Q: The target is a cyclic nucleotide-binding domain-containing protein from Nitrospinota: MNIKNTPIHQRFGNKEVIISEGIRSNNAYVVLKGEVRITKKVDKKNIVIGTLKEGEVFGEMGLISDEVRSATVTAVGDVTVGIIDKEAFDQLVSKLPEDLKAIVLALVQRLRVTTNLLARVGLELDNAQNQMNSFTLKDHSKNK

The starting binder is an antibody Fv: VH: QVQLQESGPGLVKPSETLSLTCTVSGFSVSSYYWHWVRQAPGKGLEWLGVIFSDGSTKYNTPFTSRLTISVDTSKNQFSLKLSSVTAADTAVYYCARNNDQPFDHWGQGTLVTVSS VL: EIVLTQSPDFQSVTPKEKVTITCRASQSESSNLHWYQQKPDQSPKLLIKHAIHLVSGIPSRFSGSGSGTDFTLTINSLEAEDAATYYCQQLRNYQATFGQGTKLEIK

Where do they meet?

A: All structures and effects here come from comparing computed models, not from measurement. Binder residues carry H: or L: for the heavy or light chain, target residues have no prefix, and numbering runs sequentially along each chain. CDR-H1 lies against Ser20, Ile23 and Arg24, while CDR-H3 meets Arg24 through Asn27, Tyr29 and Arg69. The light chain covers Pro7 through Gln10, Glu16, Ile83 and Asp85.

Q: What does L:His53Leu do to binding strength?

A: Predicted strength increases, making this candidate the incumbent, the design to beat. Both side chains rest against Ile8 and Asp85 from CDR-L2, and L:Asn32 loses its hydrogen bond to Gln10. Aliphatic leucine may simply fit Ile8 better.

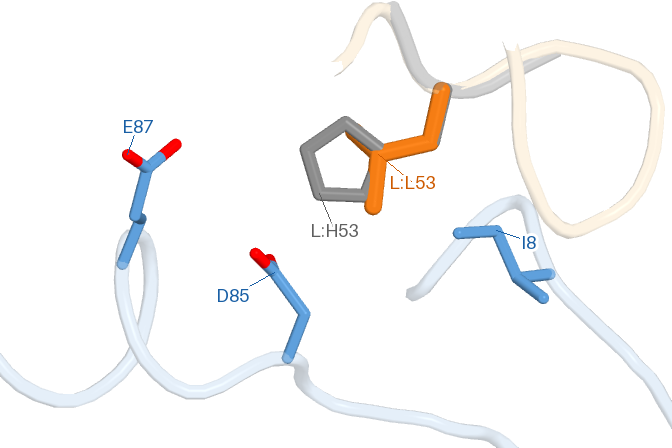
L:His53Leu is shown with Ile8, Asp85 and Glu87, the old side chain in gray, the new in orange and target residues in blue. These views use one predicted model apiece and draw its polar contacts as dashes; the text follows the consensus of the predictions, so the two can differ.

Q: Is L:Leu53Phe stronger or weaker than the incumbent?

A: Weaker, by prediction, so leucine stays. Phenylalanine touches the same two residues, and the L:Asn32 bond even returns. Since leucine beats both histidine and phenylalanine, this spot may prefer a branched side chain to a flat ring.

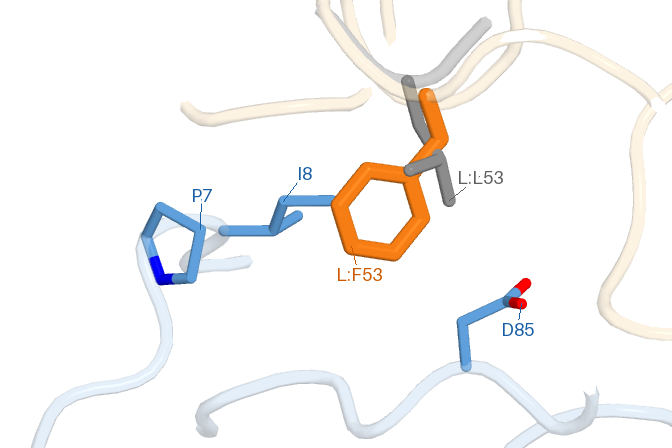
L:Leu53Phe is shown with Pro7, Ile8 and Asp85.

Q: Would H:Ser31Ile outcompete the incumbent?

A: Plausibly not; the models look evenly matched. This CDR-H1 residue keeps its backbone hydrogen bond to the Arg24 backbone. Isoleucine adds packing against Arg24 and Val68 without evident benefit, and serine stays.

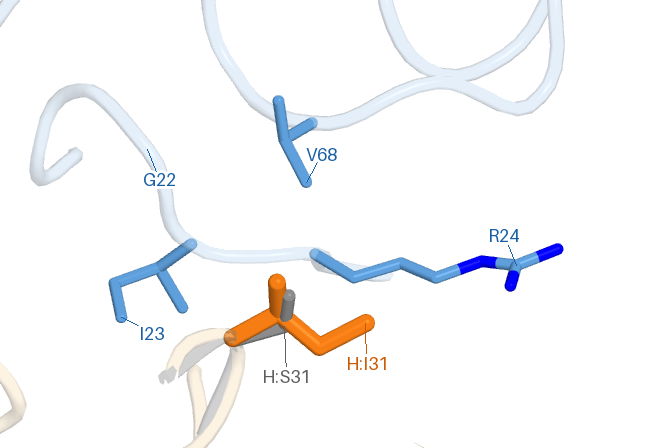
H:Ser31Ile appears beside Ile23, Arg24 and Val68.

Q: Is H:Gln101Phe a stronger binder than the incumbent?

A: Yes, it is predicted to be stronger, and it carries forward. In CDR-H3, glutamine lies against Asn26 and hydrogen-bonds to Asn27, whereas phenylalanine meets Phe12. Elsewhere, H:Asn99 and H:Asp100 lose hydrogen bonds, but L:Asn32 gains packing with Gln10, L:His50 with Ile83, and L:Lys49 forms a salt bridge to Glu87. Pairing two aromatic rings, along with those adjustments, probably outweighs the polar losses.

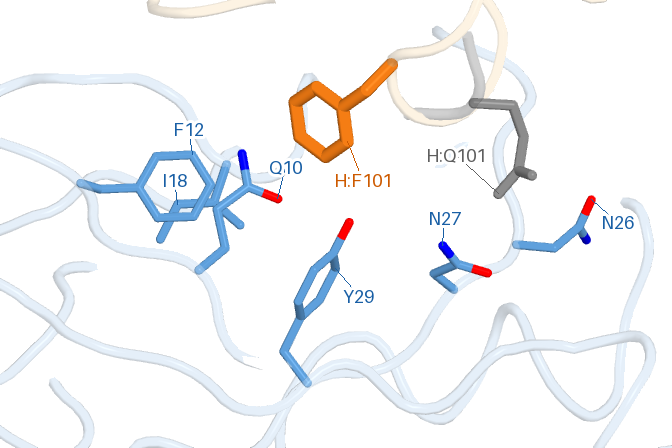
H:Gln101Phe is shown with Phe12, Asn26 and Asn27.

Q: If we introduce L:Glu29Ile, should the binder improve?

A: No, expect no meaningful change. Neither residue holds a steady target contact from this CDR-L1 position. Nearby L:Ser31 gains packing against His9, but the swap is not kept.

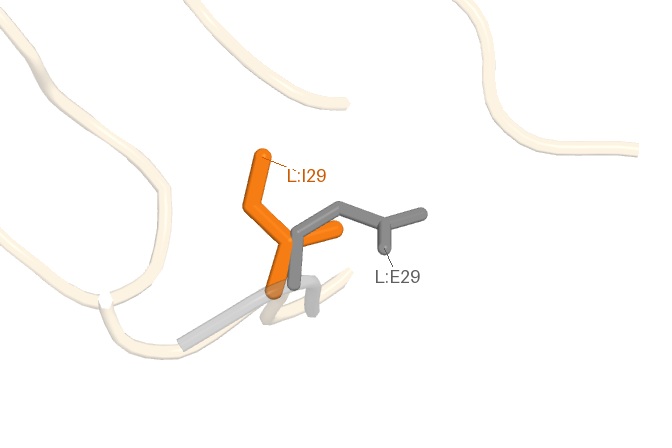
L:Glu29Ile is shown with no target residue close enough to draw.

Q: How does H:Asp100Gly affect binding strength?

A: Computed strength decreases, so aspartate stays. It nestles against Ser25 and Asn27, hydrogen-bonds to the backbone of Asn26 and Asn27, and forms a salt bridge with Arg69. Glycine only grazes Ser25, and the L:Lys49 bridge to Glu87 also goes. The carboxylate likely anchors CDR-H3 here.

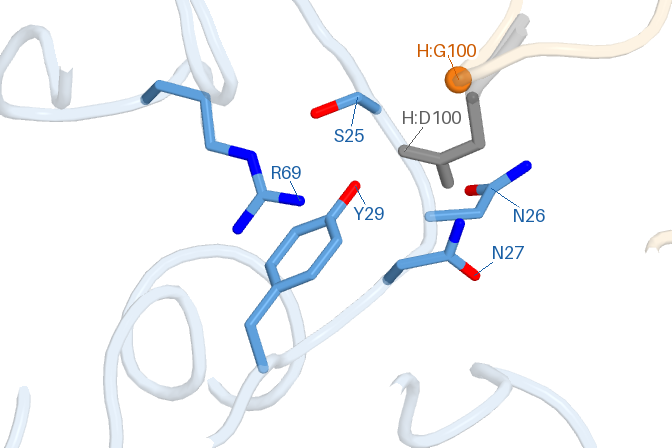
H:Asp100Gly appears with Ser25, Asn26, Asn27 and Arg69.

Q: Which better describes H:Asn99His, stronger or weaker?

A: Neither; it is modelled to bind equivalently. The incumbent's asparagine, also in CDR-H3, just brushes Arg24 and Ser25, while histidine hydrogen-bonds to Asn26. That bond may only repay the cost of displacing water. Asparagine remains.

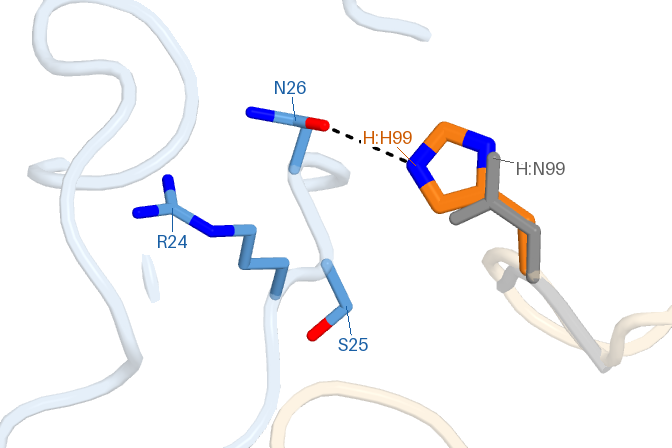
H:Asn99His is shown with Arg24, Ser25 and Asn26.

Q: Would H:Pro102Tyr outcompete the incumbent for the target?

A: Yes, the predictions suggest it would, and it becomes the incumbent. Proline has no steady contact, and tyrosine only skims Asn26. However, H:Asn99 and H:Asp100 now both press against Asn26, and H:Asn99 bonds to its backbone. The L:Lys49 bridge to Glu87 and a bond from L:Tyr94 to the Val17 backbone are lost. The benefit may be indirect, with CDR-H3 settling differently once proline's constraint is gone.

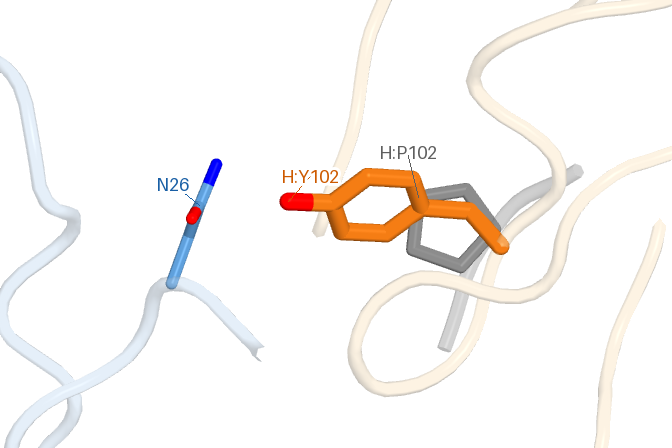
H:Pro102Tyr appears beside Asn26.

Q: Does H:Asp100Phe bind more strongly than the incumbent?

A: No, it is predicted to be far weaker and is dropped. The ring reaches Phe12, Tyr29 and Ile83 but gives up aspartate's hold on Ser25 through Asn27. H:Asn99 also loses Asn26, and H:Tyr33 its packing against Ser20. New hydrophobic contact apparently cannot replace that polar network.

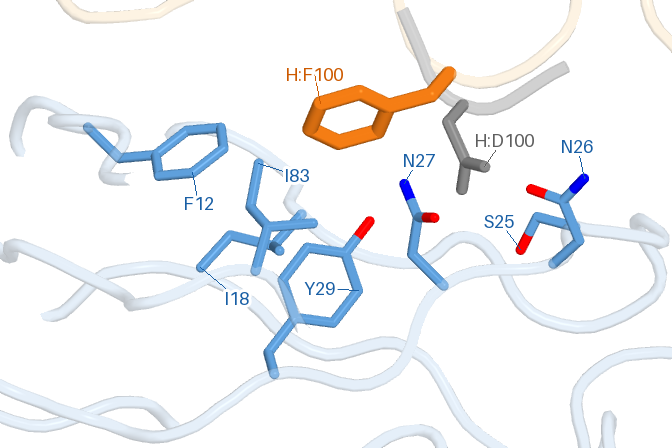
H:Asp100Phe is shown with Phe12, Asn26, Asn27, Tyr29 and Ile83.

Q: Should we expect an improvement from H:Asp100Tyr?

A: No, expect a decline. Tyrosine lies against Phe12 and Ile18 and bonds to the Val17 backbone, abandoning aspartate's contacts. H:Phe101 gains Ile83 and L:Lys49 regains Glu87, but H:Tyr33, H:Asn99 and L:Ser30 each lose a contact. Aspartate stays. Glycine and both rings forfeit its bonds to the Asn26 and Asn27 backbone, which suggests a shared cause.

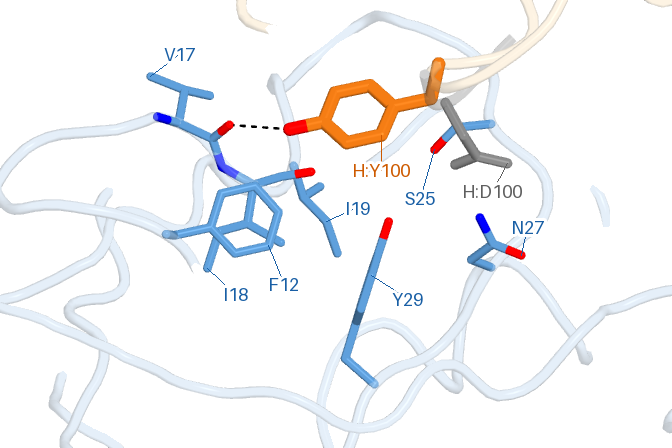
H:Asp100Tyr appears with Phe12, Val17, Ile18 and Asn27.

Q: What is the impact of L:Ser56Arg?

A: Predicted binding strength is unaffected, so serine remains. Either residue only brushes Glu87 from CDR-L2, and the added positive charge forms no salt bridge with it.

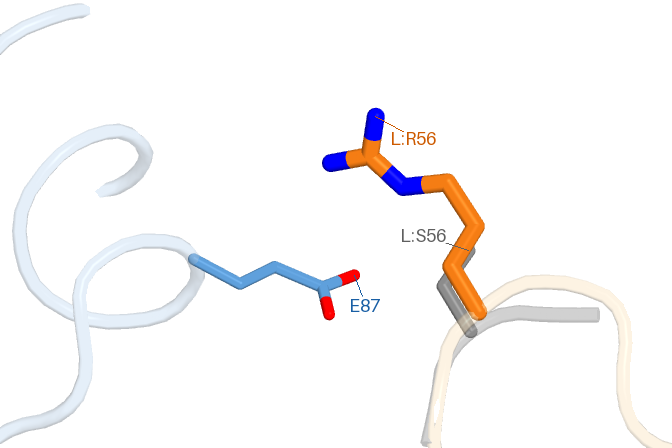
L:Ser56Arg is shown beside Glu87.

Q: Does L:His50Val make a stronger binder or a weaker one?

A: A weaker one in the models, so histidine stays. From CDR-L2 it contacts Ile8 and Ile83 and hydrogen-bonds to Asn27. Valine retains only Ile8, presumably because it is too short to span the site and has no polar group on its side chain.

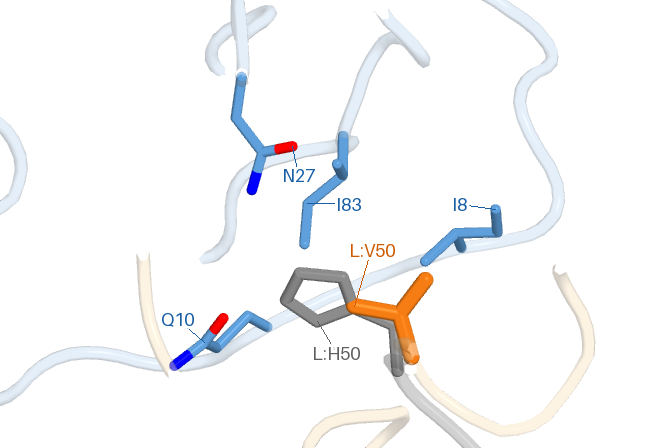
L:His50Val appears with Ile8, Asn27 and Ile83.

Q: Would L:Ser30Tyr beat the incumbent to the target?

A: Plausibly not; their predicted binding is about level. Serine, in CDR-L1, touches Gln10 and bonds to the Arg11 backbone. Tyrosine exchanges that bond for broader packing along His9, Gln10 and Arg11, seemingly an even trade. Serine is retained.

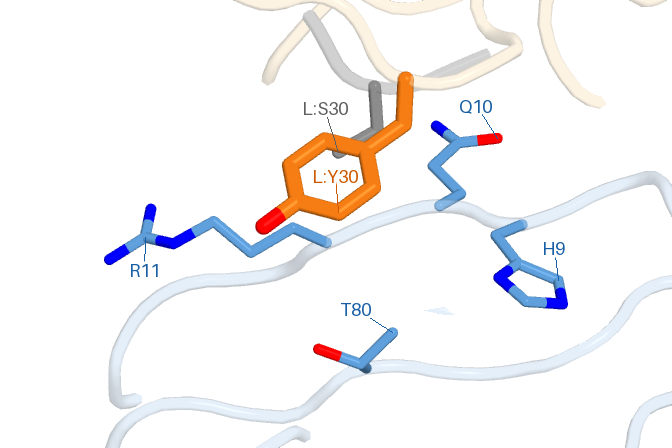
L:Ser30Tyr is shown with His9, Gln10 and Arg11.

Q: Is the H:Ser31Asp candidate a stronger binder?

A: No, it is computed to be equivalent and is not kept. Aspartate preserves the backbone bond and packing with Arg24 and adds a salt bridge to it, while H:Tyr33 loses its bond to Ser20. As with isoleucine, the backbone contact may matter more than the side chain.

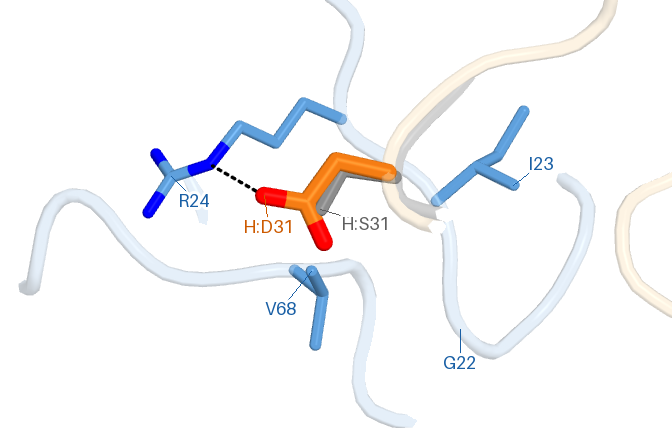
H:Ser31Asp appears with Ile23, Arg24 and Val68.

Q: If we introduce H:Phe52Tyr, should binding improve?

A: No, expect about the same. Neither ring makes a lasting target contact from this CDR-H2 position, so phenylalanine stays.

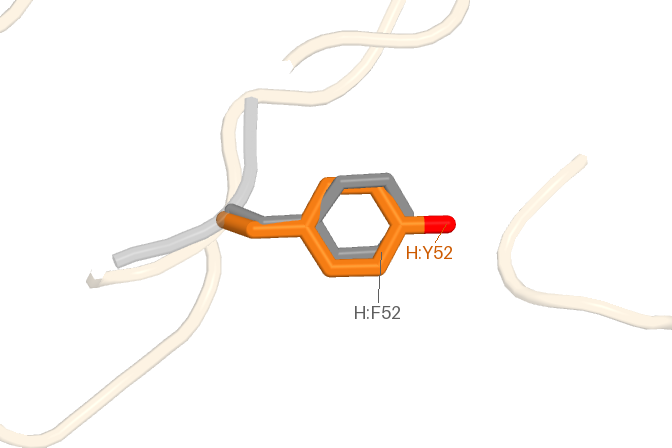
H:Phe52Tyr is shown with no target residue near enough to include.

Q: What happens to binding strength with L:Ile52Ser?

A: It is predicted to hold steady. Isoleucine, in CDR-L2, rests on Pro7 and Ile8, whereas serine scarcely reaches Ile8. The contacts do not explain why that loss is tolerated. The incumbent stands.

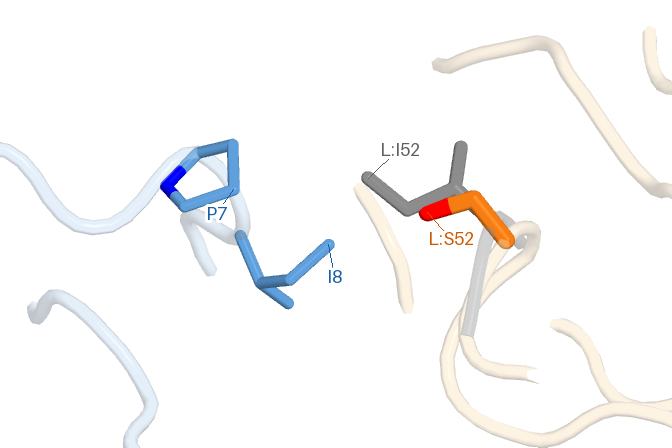
L:Ile52Ser appears beside Pro7 and Ile8.

Q: Is H:Tyr33Ile stronger or weaker than the incumbent?

A: Neither; modelled binding is equivalent, and tyrosine stays. Isoleucine keeps this CDR-H1 position against Ile23 but loses the packing and hydrogen bond with Ser20, suggesting that those are dispensable.

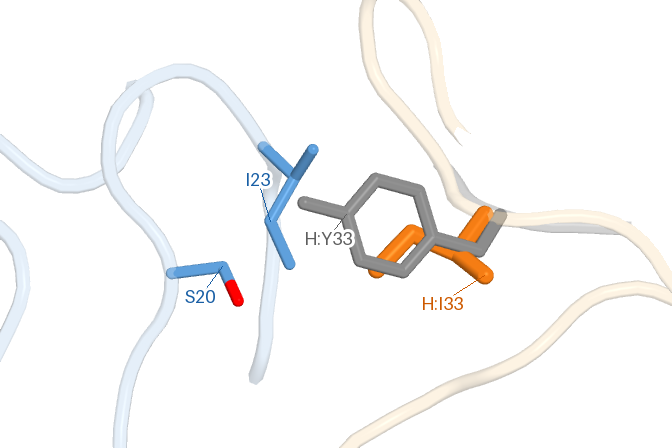
H:Tyr33Ile is shown with Ser20 and Ile23.

Q: Which candidate is best overall?

A: The one carrying L:His53Leu + H:Gln101Phe + H:Pro102Tyr. It is predicted to bind far better than the start, with a confidently modelled interface. Its sequence is: VH: QVQLQESGPGLVKPSETLSLTCTVSGFSVSSYYWHWVRQAPGKGLEWLGVIFSDGSTKYNTPFTSRLTISVDTSKNQFSLKLSSVTAADTAVYYCARNNDFYFDHWGQGTLVTVSS VL: EIVLTQSPDFQSVTPKEKVTITCRASQSESSNLHWYQQKPDQSPKLLIKHAILLVSGIPSRFSGSGSGTDFTLTINSLEAEDAATYYCQQLRNYQATFGQGTKLEIK

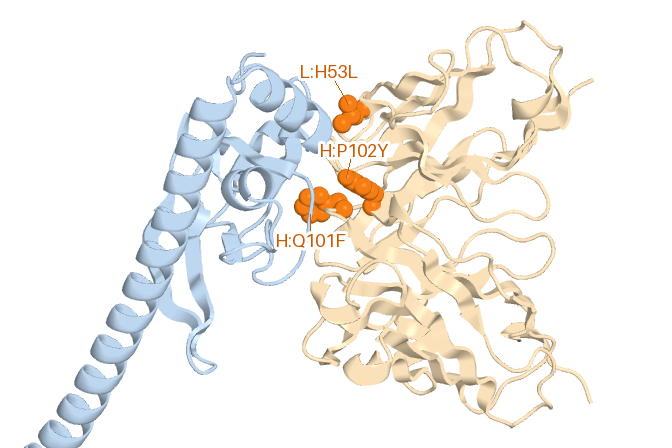
The whole final complex is shown with the target pale blue, the binder pale orange and side chains that differ from the start as orange spheres.

Q: What does this target want from a binder?

A: The predictions favor a polar anchor with hydrophobic packing beside it. H:Asp100 supplies a short carboxylate for the backbone of Asn26 and Asn27, and H:Phe101 an aromatic ring for Phe12 and Gln10. Tyrosine is preferred to proline at H:102, perhaps for how it seats the loop. On the light chain, they favor L:His50, which combines packing against Ile8 and Ile83 with a bond to Asn27, and aliphatic L:Leu53 beside Ile8.

They argue against glycine or large aromatics at H:100, valine at L:50 and rings at L:53. Extra packing or charge at H:31, L:30 or L:56 brings no predicted gain, so a new contact is best judged together with what happens to the rest of the interface.